Client: My target is a macrophage migration inhibitory factor family protein from Marinomonas: MFRIRVRGLPFEDLEFLSERLIRKLASLTDLPASLFTLEYEKSIYLSVAGASSGFPYFEISWLNSSPQLKPKIATSIEELVRTAVEPQQEIVVVFHDIDEQNYFKNGKHV

My starting nanobody is: QVQLVESGGGLVQVGGSLRLSCVVSGSISSNSAYGWYRQAPGKRREMVADIFADGDADYAGSVKGRFTISRDNAKKTSYLQMNNVKPEDTGVYYCRLLNRGTYWGQGTQVTVSS

This is the structural model for those sequences.
Amino acid sequence: MFRIRVRGLPFEDLEFLSERLIRKLASLTDLPASLFTLEYEKSIYLSVAGASSGFPYFEISWLNSSPQLKPKIATSIEELVRTAVEPQQEIVVVFHDIDEQNYFKNGKHV
Amino acid sequence: QVQLVESGGGLVQVGGSLRLSCVVSGSISSNSAYGWYRQAPGKRREMVADIFADGDADYAGSVKGRFTISRDNAKKTSYLQMNNVKPEDTGVYYCRLLNRGTYWGQGTQVTVSS
């Protein structure tokens, strides 16, 4: 299980990049692409001046993660997303490691 | 300043062919990507095809086998070759460039007549 939740990027931009993003990450992790899910989340960012555009924010929930791959995954996401955003735009990637004891599918452990 | 200009639209008979061009003015990065989209009256704009700098291309299911996207990096141009066109291919076709930011062209009308 490799779940990617994305905020702060327009749907059309994420849709455009989605297949290439999944293929790249599957290759880096040596996992089948079927283990990857990509979710678009619409969100409103707030600041002292009211609503703001926010920034691309990627949350990765990764079952039995390989910590040594995290820098390469984060760099690959940045490189691909950068094609769609301004040079100064922040792009944030956060990892949530999932232990298999905390992961149930259809009521059972994997 | 990056600008995109589409051309090649017009009237085409069912089963015919048409080639759209999208010419980019200004700086273009080596990892840029082009997309072609279309919008029929009363419908949402939909993806038709895209192509990345390495030549990797993807297509909407409705156009696979009939349309071909290509790019000529020396001319800063993307092409959409439309073959065996159908009435449902009618719409305004837009070029999109991902080049450290997102850029759209003005659109070119394609009308498929029976």
């Amino acid at each position: 299980m490799f779940r990617i939740r994305v905020r702060g990027l327009p749907f059309e931009d994420l849709e455009f990049l989605s297949e290439r993003l999944i293929r790249k990450l599957a290759s880096l992790t040596d996992l089948p692409a079927s283990l990857f899910t990509l979710e678009y989340e619409k969100s409103i960012y707030l600041s002292v001046a009211g609503a703001s555009s926010g920034f691309p924010y990627f949350e990765i929930s990764w079952l039995n993660s390989s910590p040594q791959l995290k820098p390469k995954i984060a760099t690959s996401i940045e490189e691909l997303v950068r094609t769609a955003v301004e040079p100064q735009q922040e792009i944030v990637v956060v990892f949530h490691d999932i232990d298999e004891q905390n992961y149930f599918k259809n009521g059972k452990h994997v | 300043q990056v600008q995109l200009v589409e051309s090649g639209g017009g009237l085409v008979q069912v089963g015919g062919s048409l080639r759209l061009s999208c010419v980019v003015s200004g700086s273009i990065s080596s990892n840029s990507a082009y997309g072609w989209y279309r919008q029929a009256p009363g419908k949402r704009r939909e993806m038709v095809a895209d192509i990345f700098a390495d030549g990797d291309a993807d297509y909407a299911g409705s156009v696979k086998g009939r349309f071909t996207i290509s790019r000529d990096n020396a001319k800063k141009t993307s092409y959409l070759q439309m073959n065996n066109v159908k009435p449902e291919d009618t719409g305004v076709y837009y070029c999109r460039l991902l080049n450290r930011g997102t850029y759209w062209g003005q659109g070119t009308q394609v009308t498929v007549s029976s």

How does it sit?

Consultant: The structures and binding outcomes here are all computed, and none comes from an assay. Numbering runs sequentially along each chain, without an antibody scheme.

The nanobody lies against a helical surface. Its A33, D50, F52 and L98 surround target F16. In CDR2, D56 forms salt bridges with target R20 and R23, while D58 sits near the like-charged target E19. In CDR3, R96 engages target E12 and D13, and N99 and R100 make backbone hydrogen bonds with target T83.

Client: Might the D50->N/R96->K mutant be expected to bind more poorly?

Consultant: No, it should bind far better, and it becomes the current lead. N50 still touches target F16 and adds a hydrogen bond to its backbone, which an amide can donate and a carboxylate cannot. K96 keeps arginine's bonds to target E12 and D13 and also packs against F16. Framework Y37 and R45 join the interface. Either substitution could contribute.

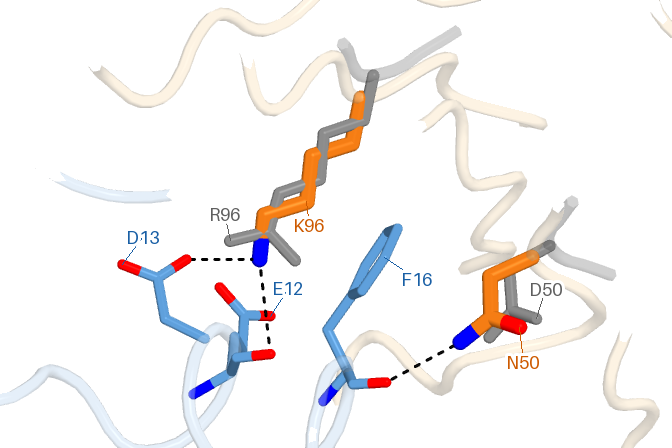
D50->N/R96->K by target E12, D13 and F16, with old side chains gray, new ones orange and target residues blue. The close-ups each come from a single predicted structure, whose polar contacts are dashed; the discussion ignores those that don't recur across predictions.

Client: Which direction does affinity move with N50->G/D56->Y/T102->I?

Consultant: Sharply downward in the prediction, with no reliable pose. Glycine removes the amide that bonds to target F16, and tyrosine removes the charge pairing with target R20 and R23. Both losses are plausible causes; T102 only grazes the target.

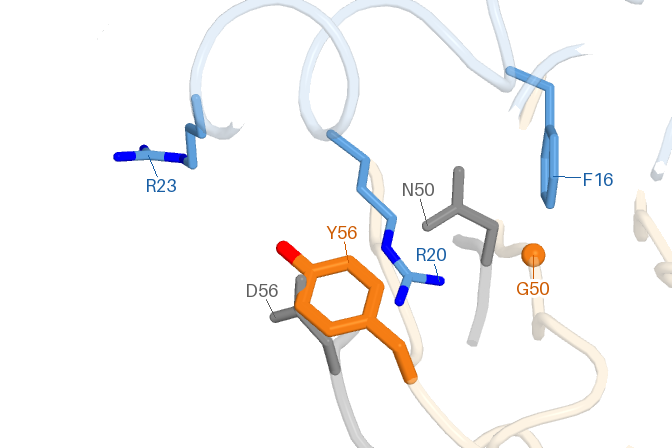
N50->G and D56->Y near target F16, R20 and R23.

Client: Tell me plainly whether N50->D/T102->S helps or harms.

Consultant: It harms predicted binding. S102 gains a hydrogen bond to target D13, but D50 loses the one to target F16's backbone. I suspect that loss outweighs the gain.

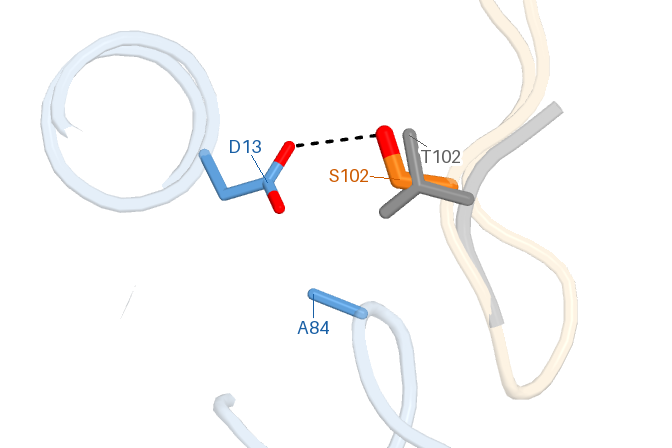
T102->S near target D13 and A84.

Client: Indicate whether F52->R/D54->S raises, lowers or preserves binding.

Consultant: It lowers predicted binding greatly, leaving no dependable pose. In the current lead, F52 rests on target F16, L17 and R20, and D54 pairs with R20. Adding a positive charge there while removing a negative one probably suits that arginine poorly.

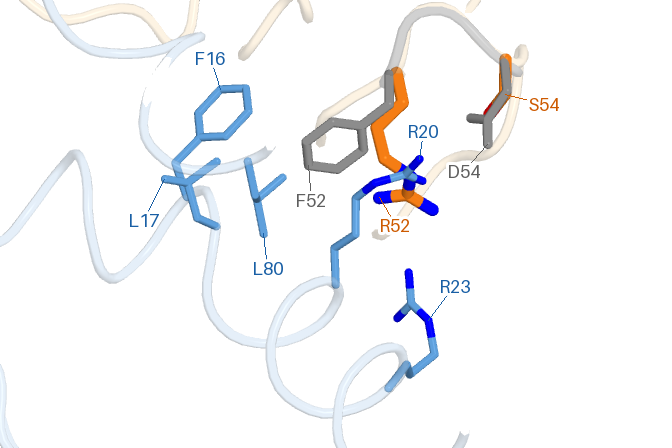
F52->R/D54->S overlaid on the lead's pose, by target F16, L17, R20, R23 and L80.

Client: Is G35->R/R100->I a worse binder than the current lead?

Consultant: Yes, far worse by prediction, and its placement is uncertain. G35 in CDR1 lies just beside target F16, where arginine may not fit. Isoleucine might also disturb R100's backbone bond to target T83 or its packing on P87.

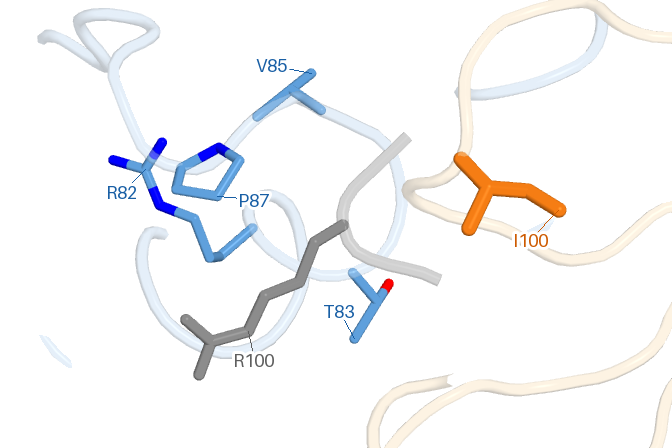
R100->I overlaid on the lead's pose, by target R82, T83, V85 and P87.

Client: Might G101->W be expected to bind more poorly?

Consultant: Yes, much poorer binding is expected. G101 makes backbone hydrogen bonds with target T83 and V85, whereas tryptophan merely brushes that stretch. The binder's R45 also loses its salt bridge to target E12. Glycine's smallness or flexibility probably lets CDR3 come close.

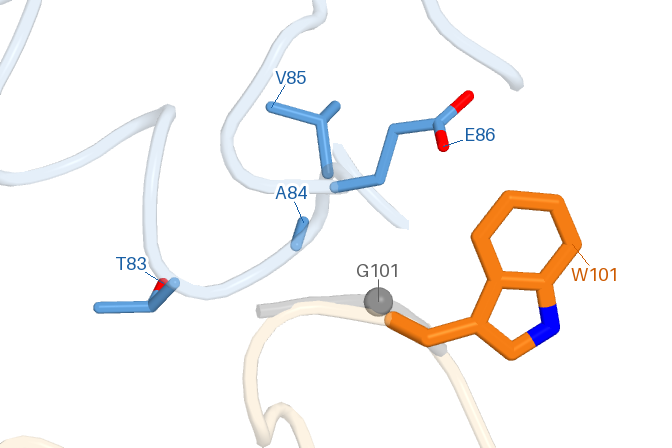
G101->W beside target T83, A84, V85 and E86.

Client: Where does affinity go with F52->V?

Consultant: Steeply downward, as modelled. Valine touches target R20 but no longer reaches F16 or L17, and the binder's K96 and L98 lose packing too. Polar contacts rearrange around R20, apparently without compensating. This hydrophobic patch seems to need a larger side chain.

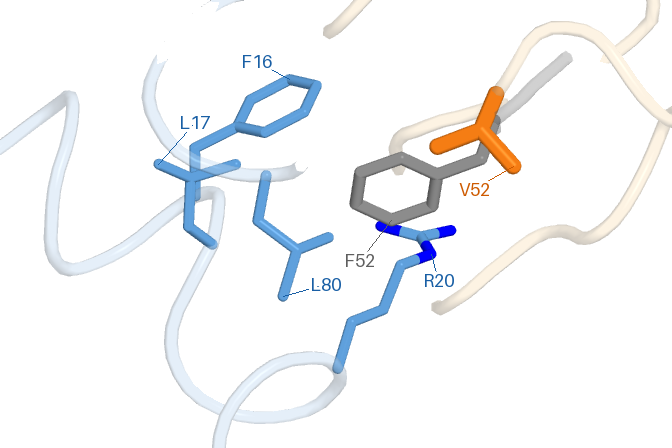
F52->V near target F16, L17, R20 and L80.

Client: Plainly, does T102->S help or harm?

Consultant: It helps predicted binding and becomes the current lead. Threonine only skims target D13 and A84; serine, a methyl group smaller, hydrogen-bonds to D13. Framework R44 gains a salt bridge to target E15, though K96 loses its bond to target E12's backbone. This also points to N50->D as the liability in the earlier pair.

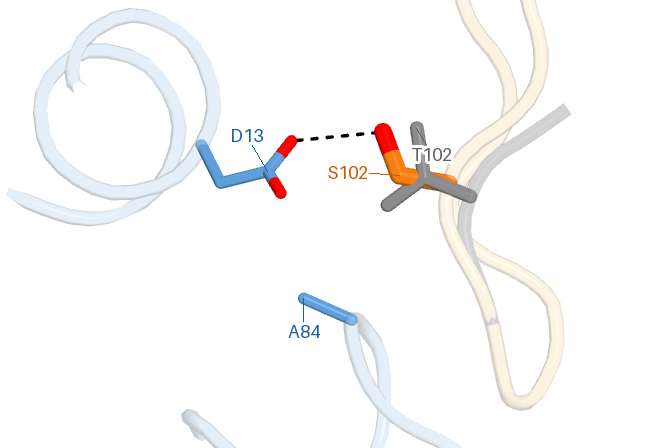
T102->S beside target D13 and A84.

Client: Does Y34->R/K96->D raise, lower or preserve binding?

Consultant: It lowers it drastically in the prediction, and no clear pose emerges. Y34 hardly touches the target, but K96 pairs with target D13. Aspartate there would likely turn attraction into repulsion.

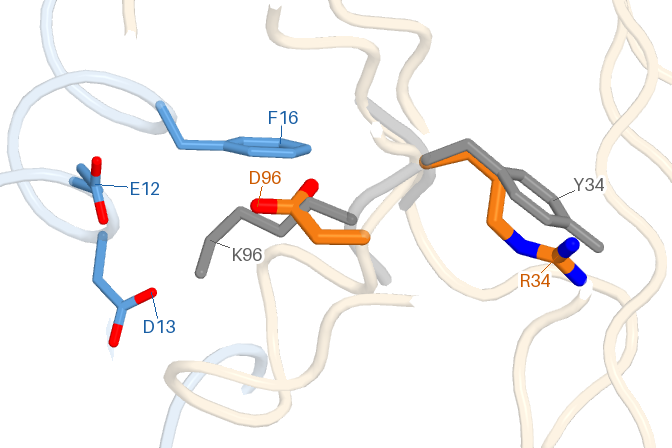
Y34->R/K96->D overlaid on the lead's pose, by target E12, D13 and F16.

Client: Is the binder worse after Y59->F/G101->R/S102->K?

Consultant: Yes, it is predicted to be far worse, without a trustworthy pose. Y59 has no steady target contact. The long replacements in CDR3 may disrupt G101's approach to target T83, and lysine removes the hydroxyl that bonds to target D13.

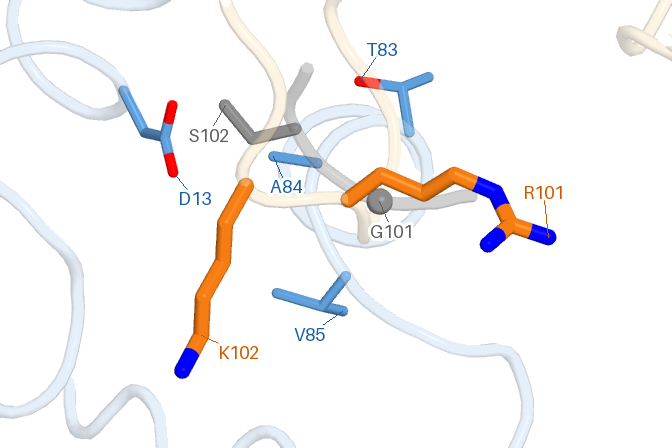
G101->R and S102->K overlaid on the lead's pose, by target D13, T83, A84 and V85.

Client: Might Y34->W/G35->H/F52->N bind more poorly?

Consultant: Yes, far poorer binding is expected, with the pose unresolved. Asparagine removes the ring covering target F16 and L17, while the other substitutions add bulk beside F16. Their effects cannot be separated.

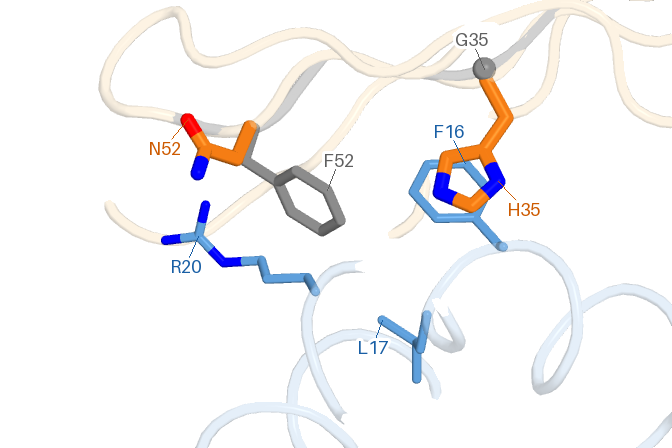
G35->H and F52->N overlaid on the lead's pose, by target F16, L17 and R20.

Client: Which way does affinity move with Y34->L/R100->Y?

Consultant: Nowhere much; predicted affinity stays put. L34, like tyrosine, only grazes target F16. Y100 keeps the contacts with target T83 and P87 and adds packing on R82. The current lead stays.

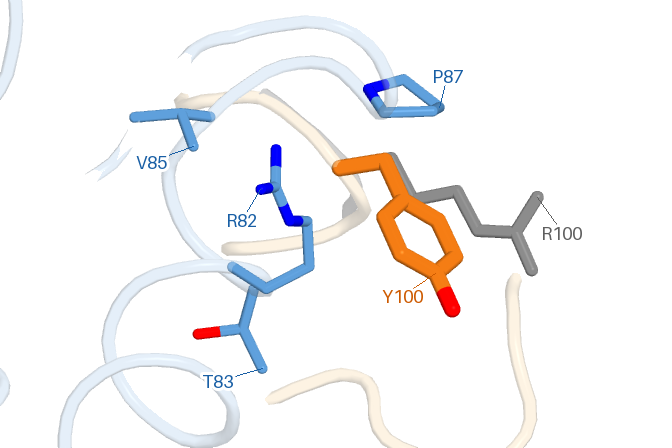
R100->Y near target R82, T83, V85 and P87.

Client: Does R100->Y alone help or harm?

Consultant: Neither, really, in the prediction. The hydrogen bond to target T83 uses the backbone, so it survives the exchange, and touching target R82 brings no evident gain.

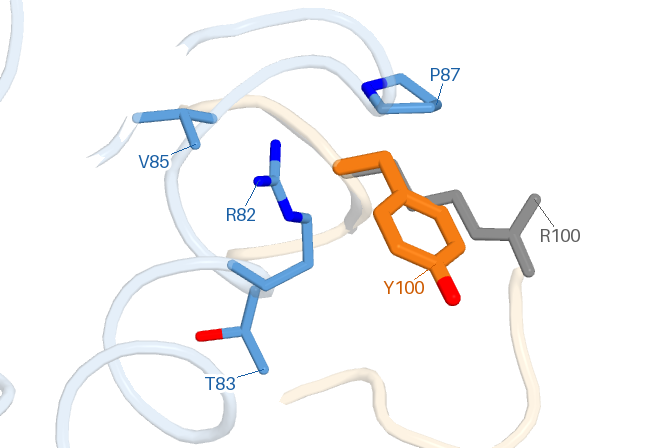
R100->Y alone, beside target R82, T83, V85 and P87.

Client: Indicate whether G35->Q/D54->E/D56->Q raises, lowers or preserves binding.

Consultant: It lowers computed binding severely, with no credible pose. Q56 lacks the charge that pairs with target R20 and R23, E54 lengthens another partner of R20, and Q35 may crowd target F16. Any could be responsible.

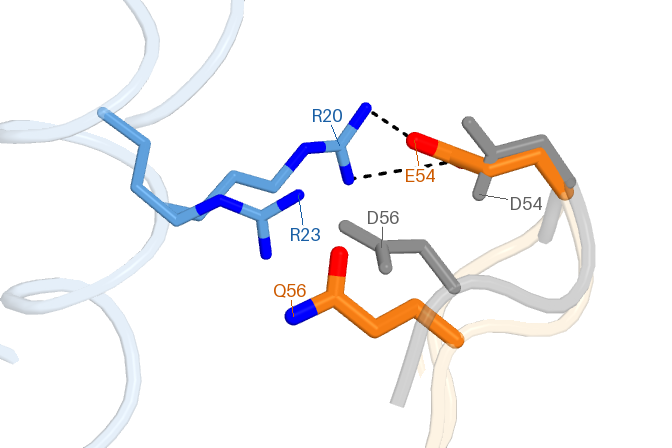
D54->E and D56->Q near target R20 and R23.

Client: Is L98->V/S102->Y worse than the current lead?

Consultant: Yes, much worse as modelled, and it finds no convincing pose. L98 spans target F16, L17, T83 and A84, which valine may be too short to do. Tyrosine may also be too large for serine's place beside target D13.

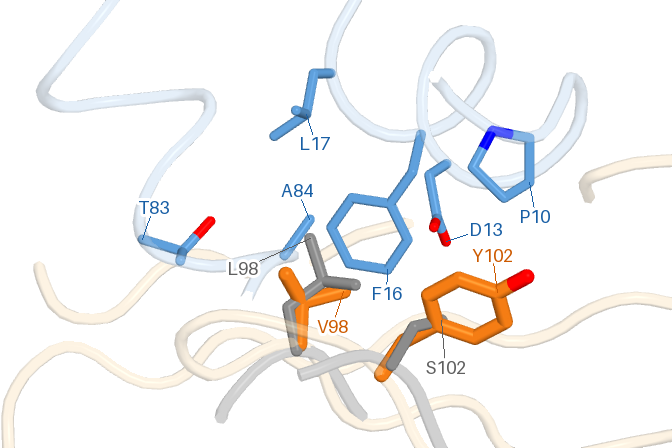
L98->V/S102->Y overlaid on the lead's pose, by target P10, D13, F16, L17, T83 and A84.

Client: Might Y34->L alone bind more poorly?

Consultant: No, binding should be similar. Both residues scarcely touch target F16, so the interface probably depends little on this ring.

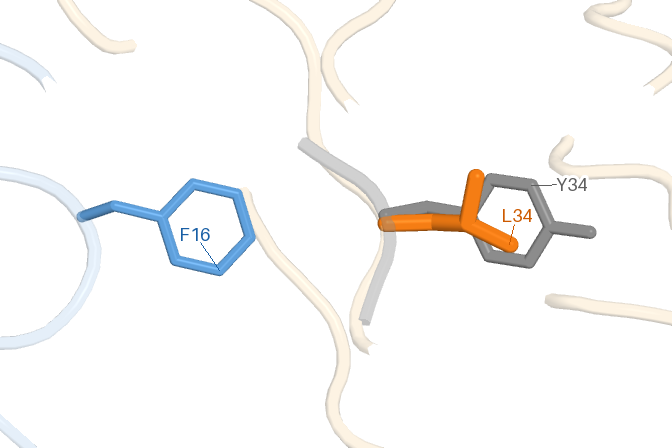
Y34->L near target F16.

Client: Which direction does affinity take with F52->W/N99->S/R100->Y?

Consultant: Upward, by prediction, making this the current lead. W52 keeps target F16, L17 and R20 and extends to L80 and T83. S99 and Y100 retain their backbone bonds to T83. Framework M47 gains a hydrogen bond with target E15, while L98 loses target L17. Since R100->Y alone changes little, the larger ring is a plausible cause, but no mutant isolates it.

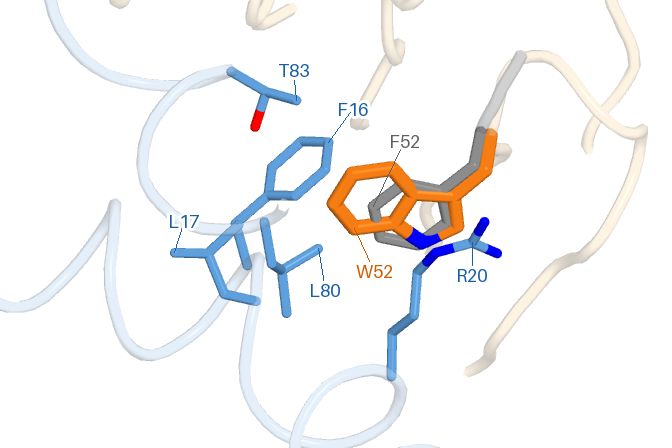
F52->W beside target F16, L17, R20, L80 and T83.

Client: Tell me whether S99->T helps or harms.

Consultant: Neither; predicted binding is about the same. Threonine keeps the backbone bond to target T83, and the binder's N31 gains a contact there without evident benefit. S99 stays.

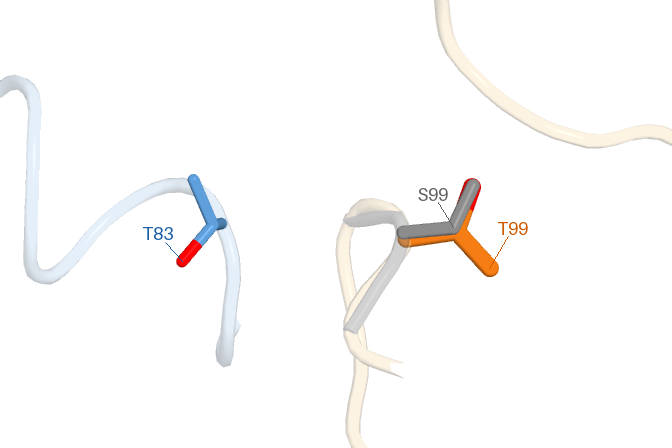
S99->T beside target T83.

Client: Which design comes out best overall?

Consultant: The one carrying D50->N/F52->W/R96->K/N99->S/R100->Y/T102->S. It has a confidently modelled interface and is predicted to bind far better than the start: QVQLVESGGGLVQVGGSLRLSCVVSGSISSNSAYGWYRQAPGKRREMVANIWADGDADYAGSVKGRFTISRDNAKKTSYLQMNNVKPEDTGVYYCKLLSYGSYWGQGTQVTVSS

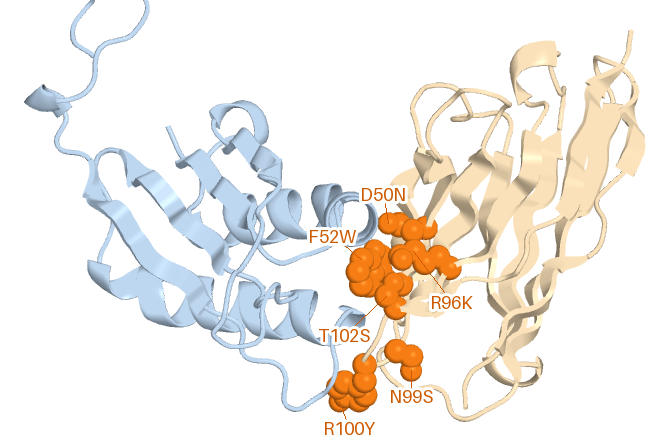
The final complex, with the target pale blue, the binder pale orange and the changed side chains as orange spheres.

Client: What does this target want from a binder?

Consultant: The predictions favor hydrophobic cover over target F16 and its neighbors, from a large aromatic at binder position 52 and leucine at 98, with N50 bonding to F16's backbone. Charges should complement the target: binder D54 and D56 face R20 and R23, while K96, R44 and R45 face the acidic E12, D13 and E15. CDR3 should hold its backbone against target T83, with glycine at 101 and a small serine at 102 reaching target D13. Binder positions 34, 99 and 100 tolerate some variation.

The predictions argue against valine at 52, aspartate at 50 and tryptophan at 101. Less certainly, because these appear only in combinations, they also disfavor bulk at 35 or 102, shortening L98, reversing the charge at 96 and neutralizing the CDR2 aspartates at 54 and 56.